Redesigning an antibody Fv against aspartate 1-decarboxylase

The site on bacterial aspartate 1-decarboxylase posed a problem of mixed chemistry. It was made largely of loops and strands, with acidic and basic side chains close together and only scattered nonpolar surface between them. An antibody covering such a patch displaces water from charged groups and has to offer them something in return.

Target sequence: MLRQFLMAKIHGGTVTRCDLNYEGSCGLGEELLQASGIRPLEKVLVLNVSTGNRLETYAIRSATRGEIALNGAAARYASPGDKVIIIAFAILSDSEIATHRARILILNDRNQIKSAKLQRVSAR

Starting Fv, heavy and light chains: VH: EVQLQESGPSLVKPSQTLSLTCSVTGVSVNQYLWNWIRKFPGNKFEYMGYILPKGKTDYNPSLKSRISFTRDTSKNQFYLKLNSVTTEDTATYYCAIHNGEIWGAGTTVTVSS VL: DVVMTQSPVSLPVSLGDQASISCRSSQSLKDPLGDYQLHWFLQKPGQSPKLLIYKLSDRLSGVPDRFSGSGSGTDFTFKISRVEAEDLGVYFCFQSFTDTYTFGGGTKLEIK

Residues are numbered sequentially along each chain, not by an antibody convention, and those without a heavy-chain or light-chain label belong to the target. All structures and changes in binding described here came from computation, with nothing measured.

In the starting model, the heavy chain reached across Thr16 and Arg17, the stretch from Ser79 to Asp82, and the loop bearing Asp109 and Arg110. The light chain met that same loop, along with helical Glu31 and Ala35. A script chose the replacements, and each design was built on and compared with the best one so far, the parent sequence.

1. For the heavy-chain Leu33 to Arg variant, we'd expect binding to be far weaker than that of the parent sequence. The leucine, in CDR-H1, had rested against Asp109 and Arg110, whereas the arginine variant could not be placed reliably on the target. A cation might have paired with Asp109, but it would also have been pressed toward Arg110, and repulsion or crowding there is a plausible explanation. Leucine stayed.

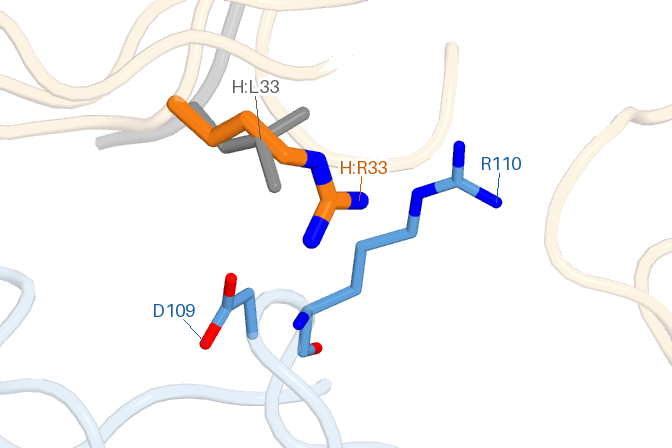
Heavy-chain Leu33 to Arg beside Asp109 and Arg110, with the old side chain in gray, the new one in orange and target residues in blue. Throughout, dashed lines are the polar contacts of just the one model drawn; the discussion ignores those that don't recur across predictions.

2. Heavy-chain Leu33 to Phe appeared beneficial to predicted binding. Where leucine had touched both Asp109 and Arg110, phenylalanine lay against Arg110 alone. Heavy-chain Tyr50 also traded its hydrogen bond and packing with Asp109 for packing against Arg110. The arginine lost a hydrogen bond from heavy-chain Asn35 but gained one to the backbone of light-chain Asp99. Aromatic faces suit the flat, positive guanidinium group, so enclosing it with rings probably outweighed the losses. This design became the parent sequence.

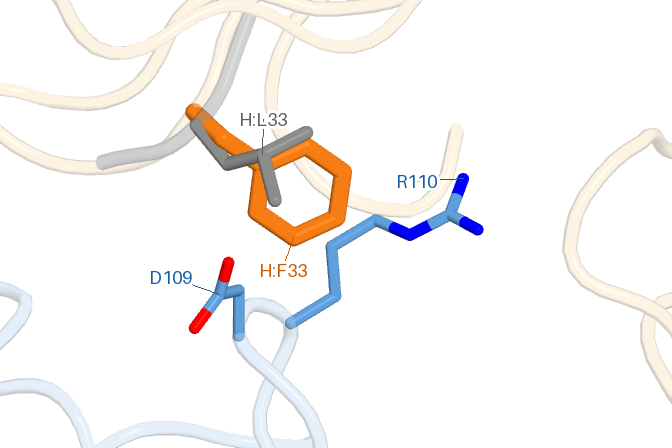
Heavy-chain Leu33 to Phe, with Asp109 and Arg110 of the target.

3. The heavy-chain Tyr50 to Gln variant was set against the parent sequence, and its predicted binding was judged much worse. In CDR-H2, glutamine still lay against Arg110, as tyrosine had, and even added a hydrogen bond to it. However, heavy-chain Tyr47 lost its own bond to that arginine, and light-chain Pro32 and Lys55 lost packing against Ala116 and Glu31, respectively. A flexible amide seemed a poor substitute for a broad, rigid ring, and tyrosine was retained.

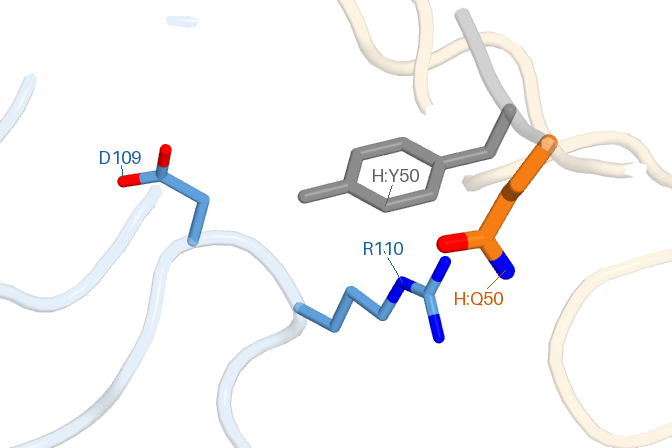
Heavy-chain Tyr50 to Gln, shown near Asp109 and Arg110.

4. The binder with heavy-chain Tyr50 to Gly and light-chain Tyr101 to Phe was predicted to underperform the parent sequence by a wide margin. Both tyrosines had lain against Arg110, and the light-chain one, in CDR-L3, had also hydrogen-bonded to Arg110 and Gln112. The variant gave no trustworthy complex to inspect. One replacement removed a whole side chain and the other a hydroxyl, so either could have done harm and the blame could not be divided. Neither was kept.

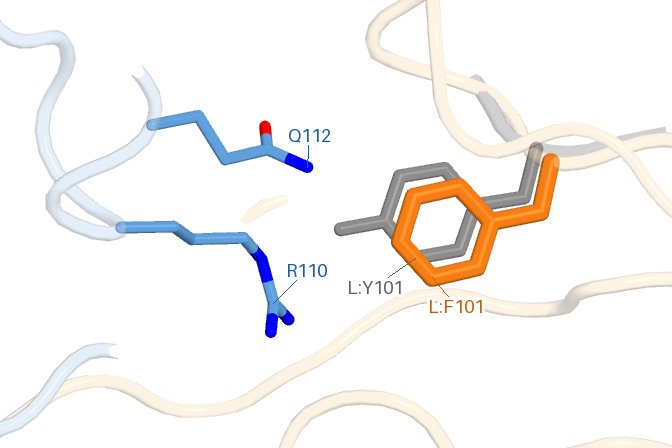
Light-chain Tyr101 to Phe, with Arg110 and Gln112.

5. With light-chain Tyr101 changed to His, binding to the target dropped in the model. Histidine kept a hydrogen bond to Arg110 but lacked the tyrosine's packing there and its bond to Gln112. The backbone bond from light-chain Asp99 to Arg110 also went, as did the salt bridge between light-chain Lys55 and Glu31. The smaller ring was probably too short to serve both target residues. The parent sequence stood.

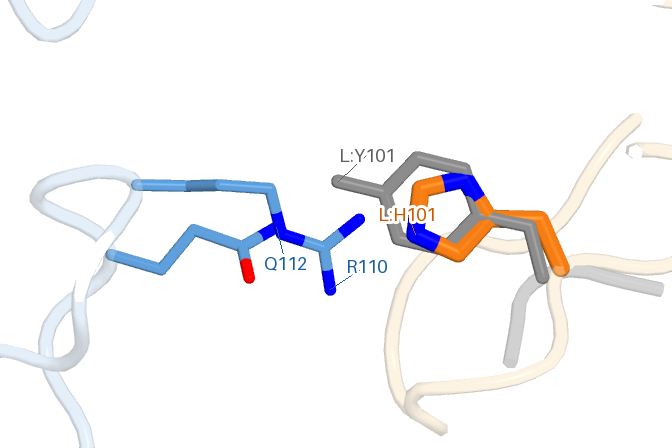
Light-chain Tyr101 to His, alongside Arg110 and Gln112.

6. Carrying heavy-chain Lys54 to Val, the binder was expected to bind much worse than the parent sequence. This CDR-H2 lysine had run along Pro80, Gly81 and Asp82 and formed a salt bridge with the aspartate. Valine reached only Gly81, and heavy-chain Tyr32 lost its hydrogen bond to Glu67. The position seemed to need length and positive charge, both of which valine removed, so lysine remained.

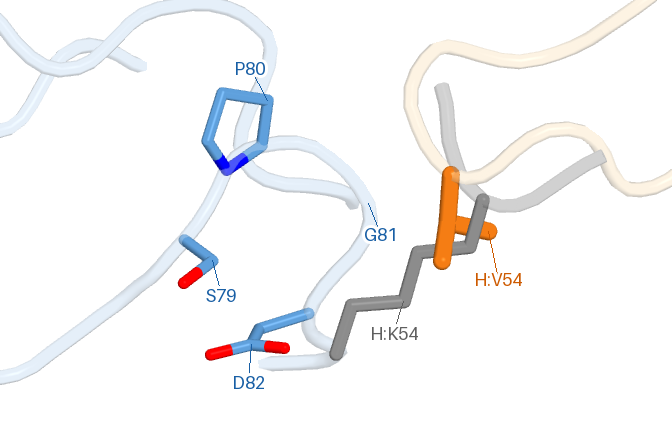
Heavy-chain Lys54 to Val, facing Ser79, Pro80, Gly81 and Asp82.

7. For light-chain Asp99 to Tyr, we'd expect weaker binding than with the parent sequence. The CDR-L3 aspartate had hydrogen-bonded to Arg110 through its backbone, while tyrosine made no lasting contact with the target. Farther off, light-chain Lys55 disengaged from Glu31, and light-chain Pro32 from Ala116. The bulky ring may have unsettled the loop, and a negative charge had also been removed from a basic neighbourhood. The replacement was discarded.

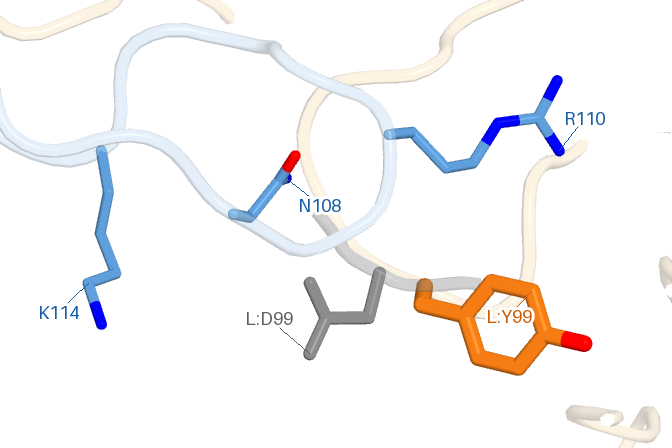
Light-chain Asp99 to Tyr, with Asn108, Arg110 and Lys114.

8. Light-chain Asp99 to Ile appeared detrimental to computed binding. Isoleucine preserved the backbone bond to Arg110, and the only contact lost was that of light-chain Pro32 with Lys114, so the contacts explained little. What isoleucine and tyrosine shared was the absence of a carboxylate, which suggested that the acid helped through longer-range attraction to Arg110 and Lys114 or by shaping its own loop. Aspartate stayed.

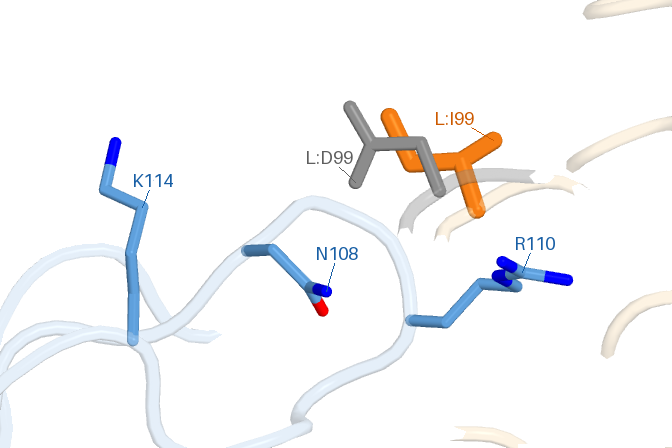
Light-chain Asp99 to Ile, near Asn108, Arg110 and Lys114.

9. When the heavy-chain Tyr50 to Ser variant was compared with the parent sequence, its computed binding was judged far worse. Serine only grazed Arg110, which the ring had covered. Heavy-chain Asp58 gained a salt bridge to that arginine, and heavy-chain Gln31 and His98 picked up packing against Pro80 and Thr64, respectively, while heavy-chain Asn99 lost its bond to the Arg65 backbone. As with glutamine, new polar contacts apparently could not make up for the aromatic face. Tyrosine was kept.

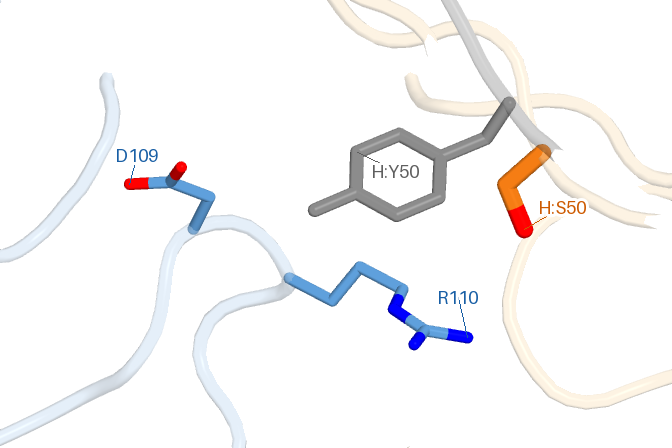
Heavy-chain Tyr50 to Ser, beside Asp109 and Arg110.

10. The binder with heavy-chain Gln31 to Ser and light-chain Phe97 to Tyr was predicted to outbind the parent sequence. The CDR-H1 glutamine had leaned on Arg17 and hydrogen-bonded to the Cys18 backbone, whereas serine merely brushed Thr16 and Arg17. In CDR-L3, neither phenylalanine nor tyrosine held a persistent target contact in this comparison. The contacts therefore did not explain the gain, and neither replacement could be credited alone. Both entered the parent sequence.

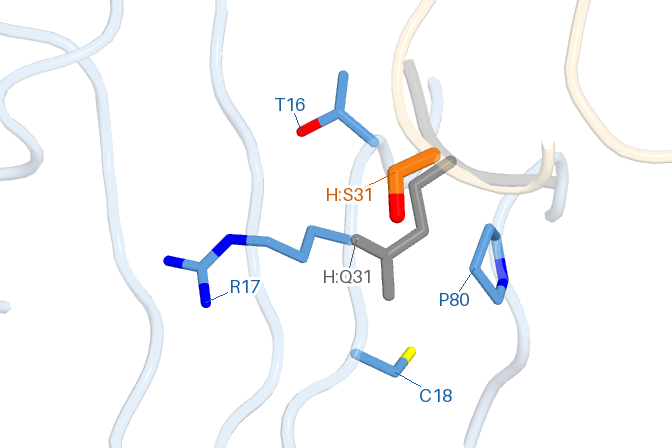
Heavy-chain Gln31 to Ser, with Thr16, Arg17, Cys18 and Pro80.

11. On changing light-chain Tyr101 to Asp, modelled binding fell sharply. Aspartate formed a salt bridge with Arg110, but gave up the tyrosine's packing against it and the hydrogen bond to Gln112. The backbone bond from light-chain Asp99 was lost too. Histidine had shed these same contacts, which suggested that reach and ring surface mattered more here than a complementary charge. The parent sequence was unchanged.

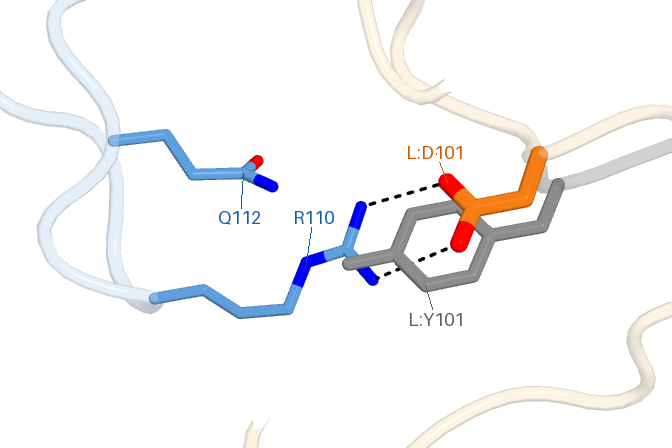
Light-chain Tyr101 to Asp, next to Arg110 and Gln112.

12. Carrying light-chain Leu33 to Val, the binder was computed to bind better than the parent sequence. The CDR-L1 leucine had touched both Ala35 and Ile113, and valine touched only Ile113. A lost contact does not by itself account for an improvement, though the shorter, branched side chain may have fitted this nonpolar spot with less strain. Valine was carried forward.

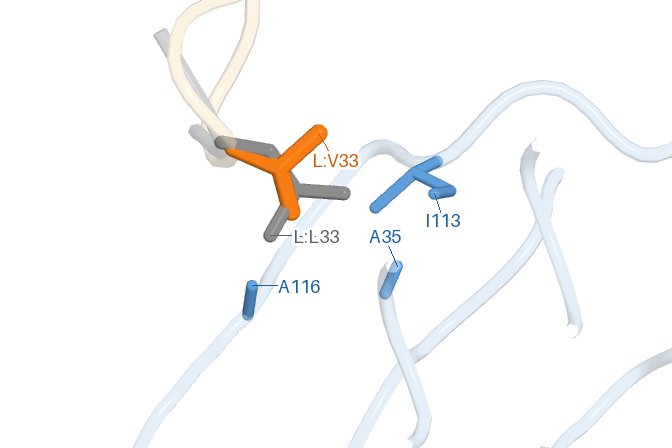
Light-chain Leu33 to Val, among Ala35, Ile113 and Ala116.

13. For the variant combining heavy-chain Pro53 to Leu with light-chain Pro32 to Phe, we'd expect far weaker binding than for the parent sequence. The heavy-chain proline had sat against Pro80 and Gly81, and the light-chain proline along Ile113, Lys114, Ser115 and Ala116. With both replaced, no dependable binding arrangement emerged. Each replacement added bulk at a close contact and removed a backbone constraint, so either or both could have been responsible. The prolines were retained.

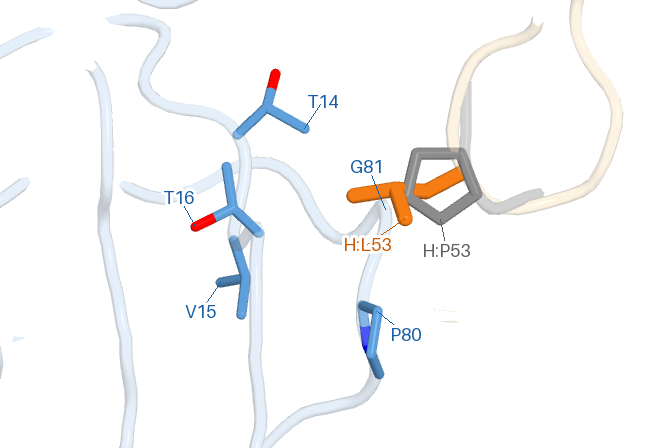
Heavy-chain Pro53 to Leu, with Thr14, Val15, Thr16, Pro80 and Gly81.

14. Light-chain Asp99 to Glu appeared inconsequential for predicted binding. Glutamate kept the backbone bond to Arg110 and added salt bridges to Arg110 and Lys114 and a hydrogen bond to Asn108. The costs of ordering and desolvating a longer side chain may have cancelled those gains. Since either acid served where tyrosine and isoleucine had fallen short, negative charge seemed the useful feature. The parent sequence kept aspartate.

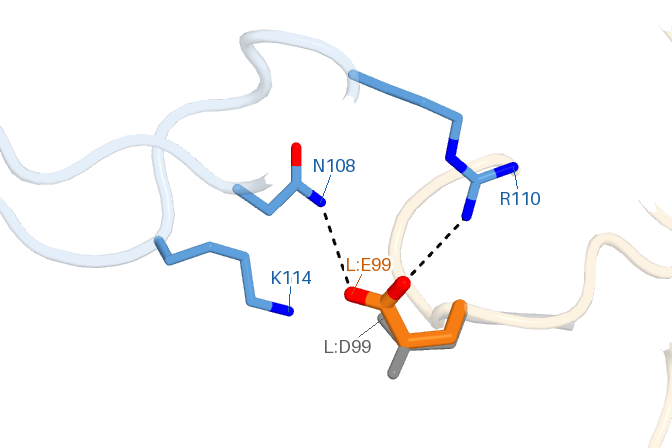
Light-chain Asp99 to Glu, shown with Asn108, Arg110 and Lys114.

The best overall was design 12, which carried heavy-chain Gln31 to Ser and Leu33 to Phe, and light-chain Leu33 to Val and Phe97 to Tyr. Its predicted binding was far better than that of the starting Fv, and its interface was modelled with confidence.

Final Fv: VH: EVQLQESGPSLVKPSQTLSLTCSVTGVSVNSYFWNWIRKFPGNKFEYMGYILPKGKTDYNPSLKSRISFTRDTSKNQFYLKLNSVTTEDTATYYCAIHNGEIWGAGTTVTVSS VL: DVVMTQSPVSLPVSLGDQASISCRSSQSLKDPVGDYQLHWFLQKPGQSPKLLIYKLSDRLSGVPDRFSGSGSGTDFTFKISRVEAEDLGVYFCFQSYTDTYTFGGGTKLEIK

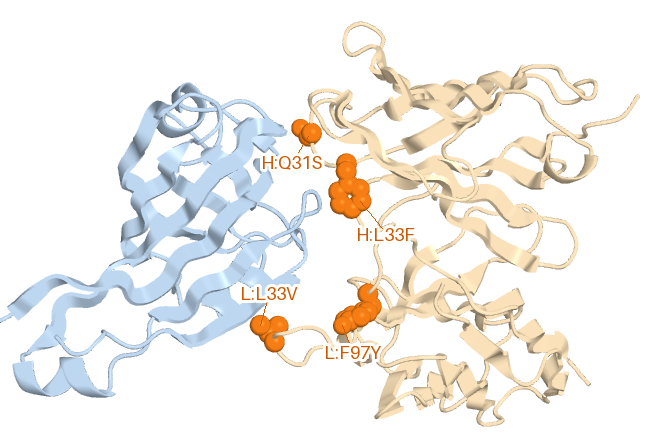
The whole final complex, with the target in pale blue, the binder in pale orange and the side chains that differ from the start as orange spheres.

Above all, the predictions favored an aromatic enclosure for Arg110, built from heavy-chain Phe33 and Tyr50 and light-chain Tyr101, the last also reaching Gln112. Around it they favored an acid at light-chain position 99, a long cation at heavy-chain position 54 opposite Asp82, and a compact nonpolar residue at light-chain position 33 against Ile113. The two prolines were best left in place, although they were only tested together. Heavy-chain Tyr32 at Thr16, Arg17 and Glu67, heavy-chain Tyr47 at Arg110, and heavy-chain Lys56 at Asp109 also supported the final modelled interface but were never varied. The predictions argued against arginine at heavy-chain position 33, against stripping the charge from heavy-chain Lys54 or light-chain Asp99, and against trading the tyrosines at heavy-chain position 50 and light-chain position 101 for smaller polar residues, even when that brought a new hydrogen bond or salt bridge.